# Fitting a minibinder to Stage III sporulation protein AH

A helical glutamate stood out in this site on Stage III sporulation protein AH from Kurthia: the starting binder paired it with an arginine and flanked it with leucines. The structures and binding effects described here were all computed, and none was measured.

Target sequence: MEFELHNDVTGDAYQSFIEAACKKSAKFHLVIRKEVAVAQSAKAILKKLEPSLIQKVEKSEWASTILDGETAYVYYYHTDDAAKKVLQQAVSSLYAWQQPNFPEDLSFFRDNGADWLATSSREQNCHLTLEPQEAKELLDKVATLQFD

Starting minibinder, 94 residues long: GLKDIKTLEEFLEWAEKLDLTEVFTAINRRIDRVLREKGLSDEGIKELAKLYVFFQAIPTAGNPAGPRAERRLRGLKRLNPEKFEKAIEEFLSQ

A model of the two together, with the target as the first chain:
């Protein structure tokens, strides 16, 4: 089933959300859009995540977005402990994943490649794809999380 | 293409020539282009409201290609609901 978050996930809720996402997912992506500046802080995050990198792919489509006529760099990473810590330390909210200061659109994928979380940070929109019991467990673990 | 379509009738005629995946992909590409060129300005919201009306007019039941466009348009409407609804009403009143 698909669930839409009503609000950004911030502070302690963000920390718990990343913990849950990494436990349920095999990988995540971050995106660099070519038309938006990339600050040193975003470059530093990409460097910190290099040990967890699965692949960098140049394409026009990712979890939340299809570009018109251009490509972006989509970086896929393992949800290992090192990557989890970087995600938790870099920002304090889910929609903070935007250029120039950070890479775009943190999204998580299950072992079989299915979406767990698809995010468009700039559009303040994301969707979780969960079984009903998983949704209940997530709500129990992330106290301020609201979705339908 | 979709950029130059001004009425719902024109959209439906254009969409009949394509499969639903092509239509949804075109809508997604158009959303991205509008956001990049106009953002959520008054002009941008008018274009997105038009795309919202177009999306609502096509059958999406059982078609997995539609959810991404739907998610984007609903999310964008949520950011400015009153202005978006006004733009929808203005488009439909033409």
């Amino acid at each position: 089933m698909e669930f839409e978050l009503h609000n950004d996930v911030t502070g302690d809720a963000y920390q718990s959300f990343i913990e849950a996402a990494c436990k349920k997912s095999a990988k995540f992506h971050l995106v660099i859009r070519k038309e938006v500046a990339v600050a040193q802080s975003a470059k530093a995050i990409l460097k910190k995540l290099e040990p967890s990198l699965i692949q960098k792919v140049e394409k026009s489509e990712w979890a939340s977005t299809i570009l018109d006529g251009e490509t972006a760099y989509v970086y896929y990473y393992h949800t290992d402990d090192a990557a989890k810590k970087v995600l938790q330390q870099a920002v304090s909210s889910l929609y903070a994943w935007q250029q120039p200061n950070f890479p775009e659109d943190l999204s998580f994928f299950r072992d079989n490649g299915a979406d767990w979380l698809a995010t468009s940070s700039r559009e303040q929109n994301c969707h979780l794809t969960l079984e009903p019991q998983e949704a209940k467990e997530l709500l129990d673990k992330v106290a301020t999380l609201q979705f339908d | 293409g979709l950029k130059d379509i001004k009425t719902l009738e024109e959209f439906l005629e254009w969409a009949e020539k394509l499969d639903l995946t092509e239509v949804f992909t075109a809508i997604n590409r158009r959303i991205d282009r509008v956001l990049r060129e106009k953002g959520l300005s008054d002009e941008g919201i008018k274009e997105l409201a038009k795309l919202y009306v177009f999306f609502q007019a096509i059958p999406t039941a059982g078609n997995p290609a539609g959810p991404r466009a739907e998610r984007r348009l609903r999310g964008l409407k949520r950011l400015n609901p009153e202005k978006f609804e006004k733009a929808i009403e203005e488009f439909l009143s033409q």

That glutamate was target E123. The binder's helix 2 ran along the target loop containing I66, L67 and D68, while its helix 4 reached the same loop and the acidic strand residues E2 and E4. Each round applied script-chosen substitutions to the best design so far, called the reference.

## Round 1: L76K

One would expect the L76K variant to bind far more weakly than the reference. Binder L76, on helix 4, had rested against target E123, and with lysine there the complex could not be modelled reliably. A positive charge beside a glutamate looks attractive, but leucine's nonpolar fit probably mattered more. Leucine stayed.

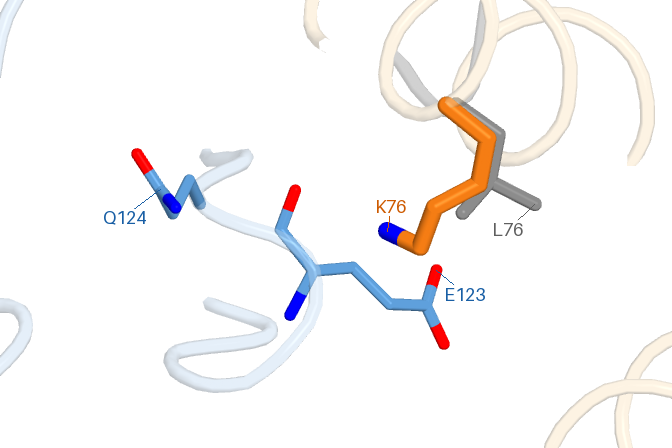
L76K laid onto the earlier pose near target E123 and Q124, with the old side chain gray, the new one orange and target residues blue. Each close-up shows one of several predicted models, with close polar atoms joined by dashes; the description keeps to bonds found in a majority of the models.

## Round 2: R72K

R72K seemed to hurt predicted binding badly. Binder R72, on helix 4, had formed a salt bridge with target E123, and the variant had no dependable placement. Lysine keeps the charge, which suggests that arginine's reach or its flat, hydrogen-bonding tip was needed too. The substitution was dropped.

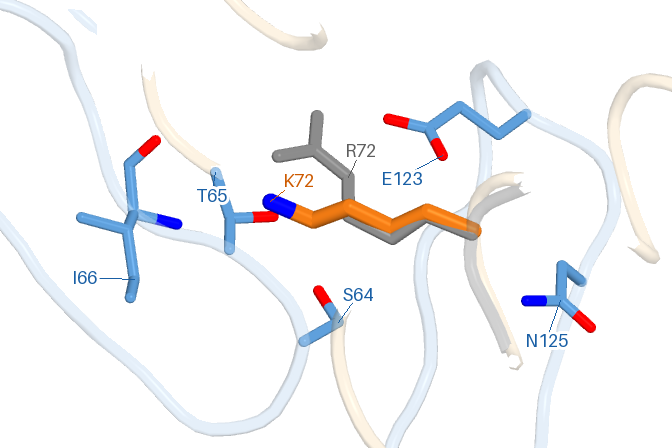
R72K laid onto the earlier pose, with target S64, T65, I66, E123 and N125.

## Round 3: D32E and R71Q

Together, D32E and R71Q were computed to reduce affinity greatly. On helix 2, binder D32 had paired with target R33, touched L67 and hydrogen-bonded to the D68 backbone. On helix 4, binder R71 had paired with target E2, touched H127 and made a backbone hydrogen bond to N125. The variant's binding mode was uncertain, and either substitution could have contributed. Neither was kept.

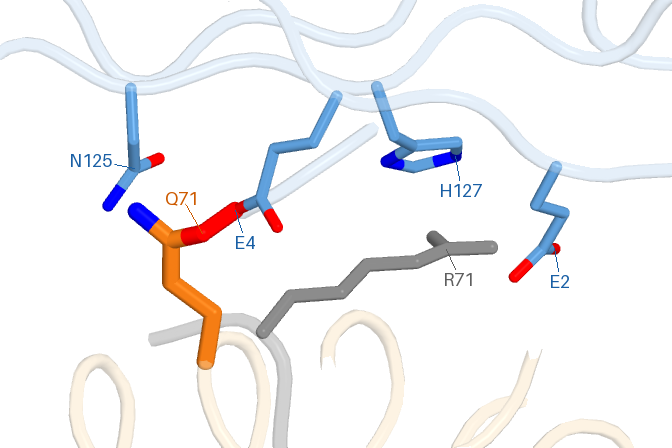
R71Q with target E2, E4, N125 and H127.

## Round 4: G75P

With G75P, predicted binding weakened sharply. Binder G75 had only grazed target N125, so its contacts hardly explain why no convincing complex emerged. Proline lacks the backbone hydrogen that helices rely on, and it may have distorted helix 4 or crowded the target. Glycine remained.

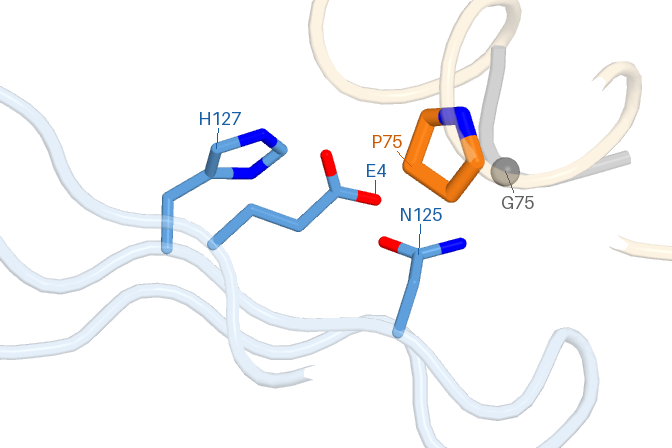
G75P with target E4, N125 and H127.

## Round 5: R33K and L79K

After R33K and L79K, modelled binding deteriorated severely. Binder R33, on helix 2, had held target D68 by both side chain and backbone, while binder L79, on helix 4, had leaned on target E123 and Q124. The variant could not be positioned with confidence, and the loss could not be assigned to either lysine. Both were discarded.

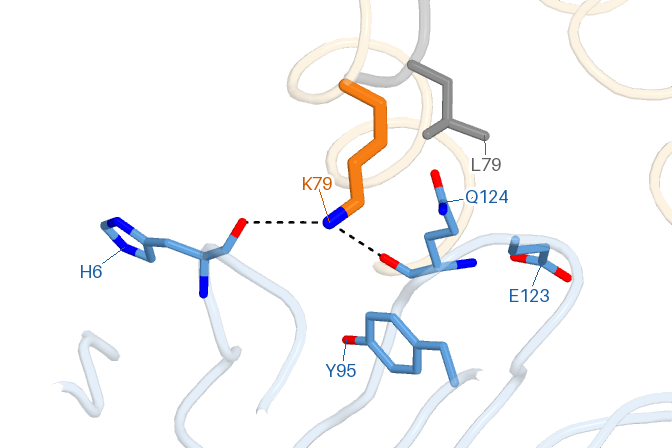
L79K with target H6, Y95, E123 and Q124.

## Round 6: D32Y and L79A

The variant with D32Y and L79A was expected to bind much less tightly than the reference. Tyrosine removed the charge that had paired with target R33, and alanine shortened the side chain that had reached target E123 and Q124. Either might explain the lack of a well-defined complex. The reference was unchanged.

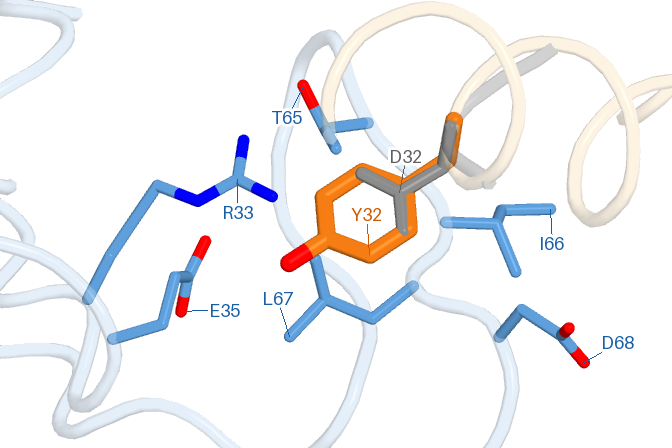
D32Y laid onto the earlier pose, with target R33, E35 and T65 through D68.

## Round 7: D32E

On its own, D32E appeared to hurt binding in the prediction, and was not kept. No trustworthy arrangement emerged, even though glutamate is just one carbon longer than aspartate. The shorter side chain probably let binder D32 meet target R33 and the D68 backbone at once. The loss was smaller than in round 3, suggesting that R71Q had added harm there.

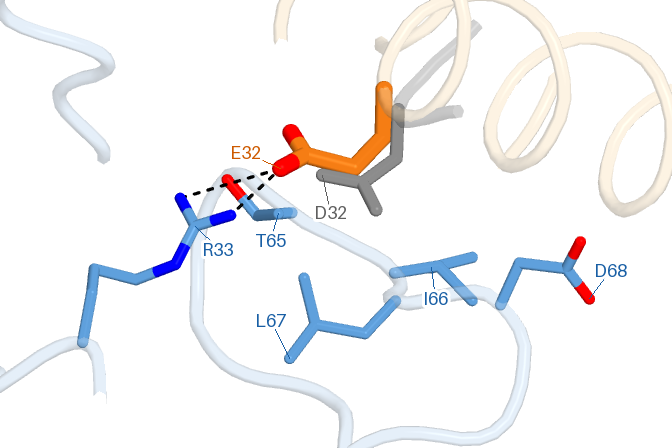
D32E with target R33 and T65 through D68.

## Round 8: N28I

N28I was predicted to be a strongly affinity-reducing substitution. Binder N28, on helix 2, had sat against target I66, and isoleucine left the binder's placement unresolved. Although nonpolar like its neighbour, isoleucine branches close to the backbone and may have fitted poorly. The starting design remained the reference.

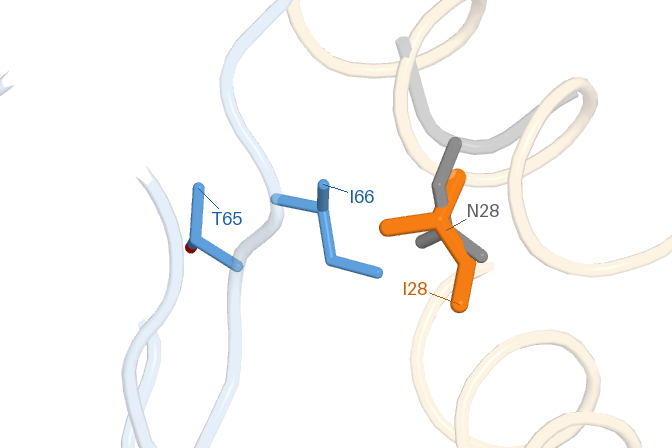
N28I with target T65 and I66.

## Round 9: R68M

With R68M, predicted binding improved. Binder R68, on helix 4, had lain along target S64, T65 and I66 and formed a salt bridge with E61. Methionine gave up the bridge but kept the other loop contacts, perhaps covering that surface without the cost of partly burying a charge.

Elsewhere, binder R36 gained contact with target E35, binder R71 hydrogen-bonded to target H127, and binder R72 touched target T65. This variant became the reference.

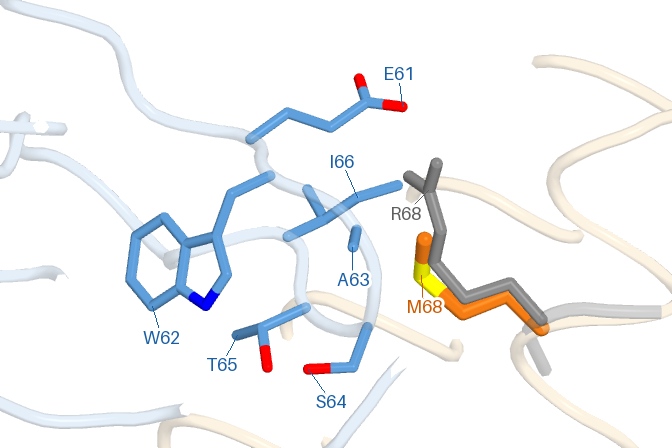
R68M with the target loop from E61 through I66.

## Round 10: N28W

Computed binding fell steeply after N28W. Asparagine had contacted target I66, whereas the tryptophan variant yielded no credible complex. Its large, rigid rings were probably too bulky for the space beside the loop, and it was set aside.

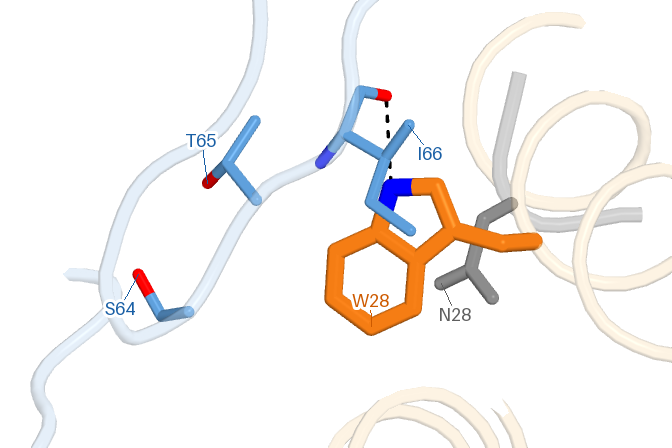
N28W with target S64, T65 and I66.

## Round 11: R74N

One would expect the R74N variant to bind about as tightly as the reference. In that reference, binder R74 on helix 4 formed a salt bridge with target E4, while asparagine made no lasting contact. The bridge seemed dispensable, possibly because binder R78 also paired with E4. R74N was not carried forward.

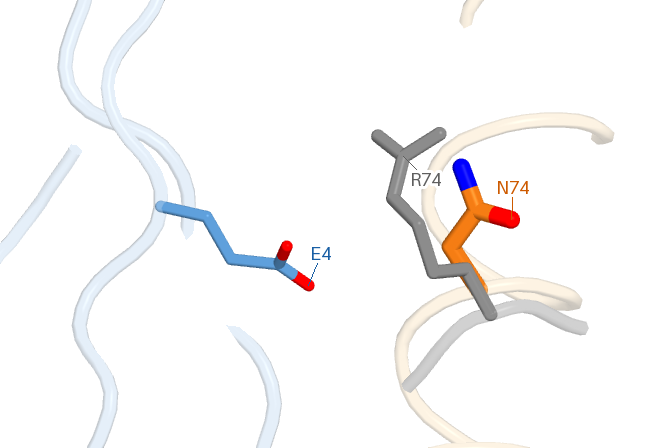
R74N with target E4.

## Round 12: L79R

L79R seemed to help predicted binding. Arginine preserved leucine's contact with target Q124 and added a hydrogen bond to the backbone of target R122. Its long stem could plausibly stand in for leucine while its tip reached a polar partner.

The gain came despite losing the hydrogen bond from binder R71 to target H127 and the bridge from binder R74 to target E4. L79R joined R68M in the reference.

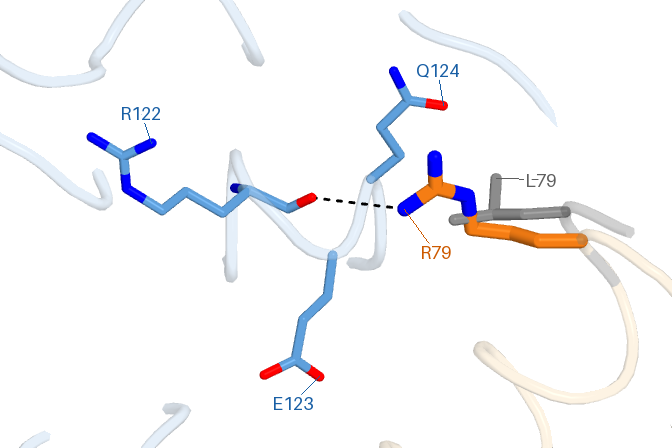
L79R with target R122, E123 and Q124.

## Round 13: N28M and P67K

The pairing of N28M and P67K was modelled as affinity-enhancing. Binder M28 touched target T65 as well as I66, and its flexible, unbranched chain may have fitted where isoleucine and tryptophan had not. On helix 4, binder P67 had made no persistent contact, whereas K67 formed a salt bridge with target E2.

Binder T25 also reached target I66 and binder R71 paired with target D115, while binder R72 lost touch with target T65. Neither substitution was tested alone, so the credit belongs to the pair. Both entered the reference.

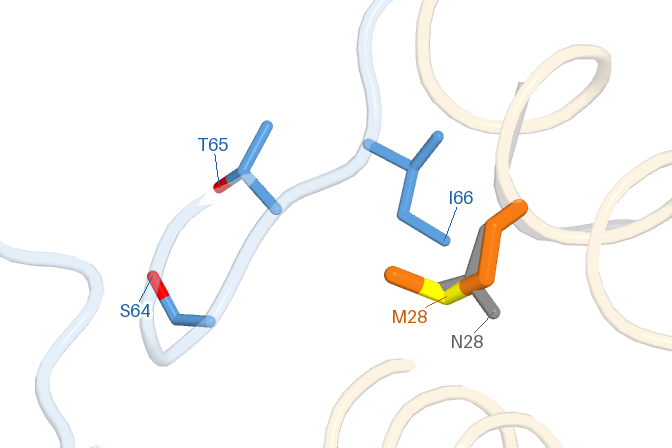
N28M with target S64, T65 and I66.

## Round 14: L35I and R36L

With L35I and R36L, both on helix 2, computed binding weakened greatly. Binder I35 still met target E123, as leucine had. Binder L36 touched target E35 but lacked arginine's salt bridges to E35 and E70, although it also removed a positive charge near target R33.

Binder D32 lost its contacts with target L67 and the D68 backbone, and now lay near the like-charged target E35. Disruption of this polar network is a plausible cause, though L35I may have contributed. Both were dropped.

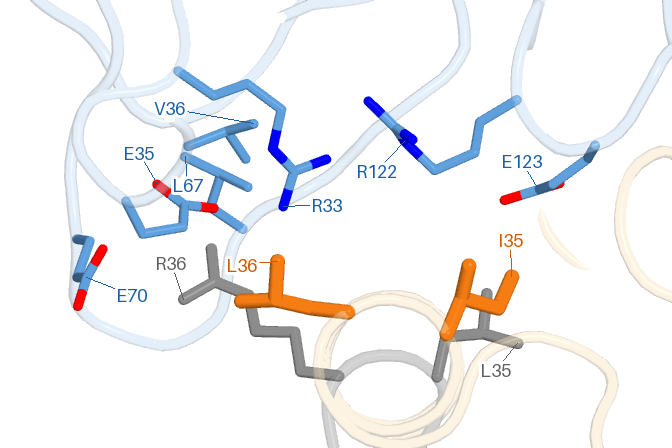
L35I and R36L with target residues including R33, E35, E70 and E123.

## Round 15: R33Y

Predicted binding deteriorated after R33Y. Binder R33 had made a salt bridge to target D68 and a hydrogen bond to its backbone, but tyrosine only brushed that residue. A neutral ring was apparently a poor partner for this acidic loop, and arginine stayed.

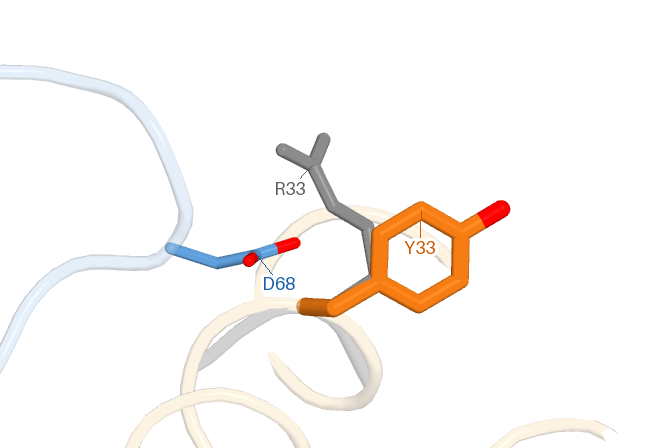
R33Y with target D68.

## The final design: N28M, P67K, R68M and L79R

The best design came from round 13. It was predicted to bind far better than the start, with a confidently modelled interface. In this final model, binder R79 hydrogen-bonded to the backbone of target E123 rather than R122.

Final sequence: GLKDIKTLEEFLEWAEKLDLTEVFTAIMRRIDRVLREKGLSDEGIKELAKLYVFFQAIPTAGNPAGKMAERRLRGLKRRNPEKFEKAIEEFLSQ

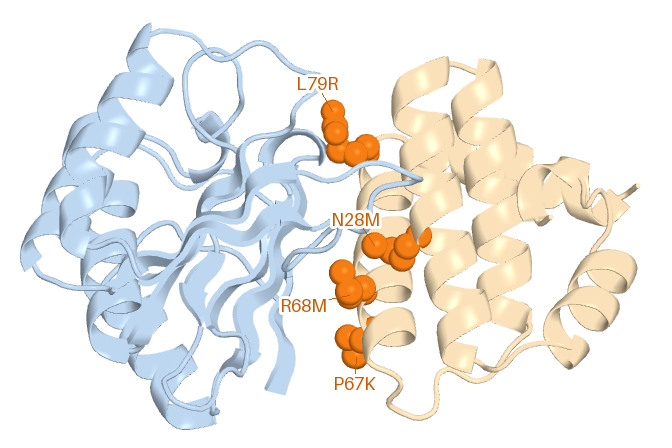
The final complex, with the target pale blue, the binder pale orange and side chains that differ from the start as orange spheres.

## What this target wants from a binder

Along the target loop from S64 to I66, the predictions favored flexible, nonpolar side chains: methionine at binder position 68 and, alongside K67, at position 28. Around target E123 and Q124, they favored binder R72, L76 and R79.

The acidic parts of the site suited positive partners. Binder R33 met target D68, binder R36 met target E35 and E70, and binder K67, R71 and R78 faced the strand carrying target E2 and E4. Binder R74 appeared optional. Opposite target R33, the short aspartate at binder position 32 was preferred.

The predictions argued against isoleucine or tryptophan at binder position 28, tyrosine at 33, proline at 75 and lysine at 76. Even the charge-preserving R72K and D32E lowered predicted binding, so side-chain length and shape appeared to matter along with charge.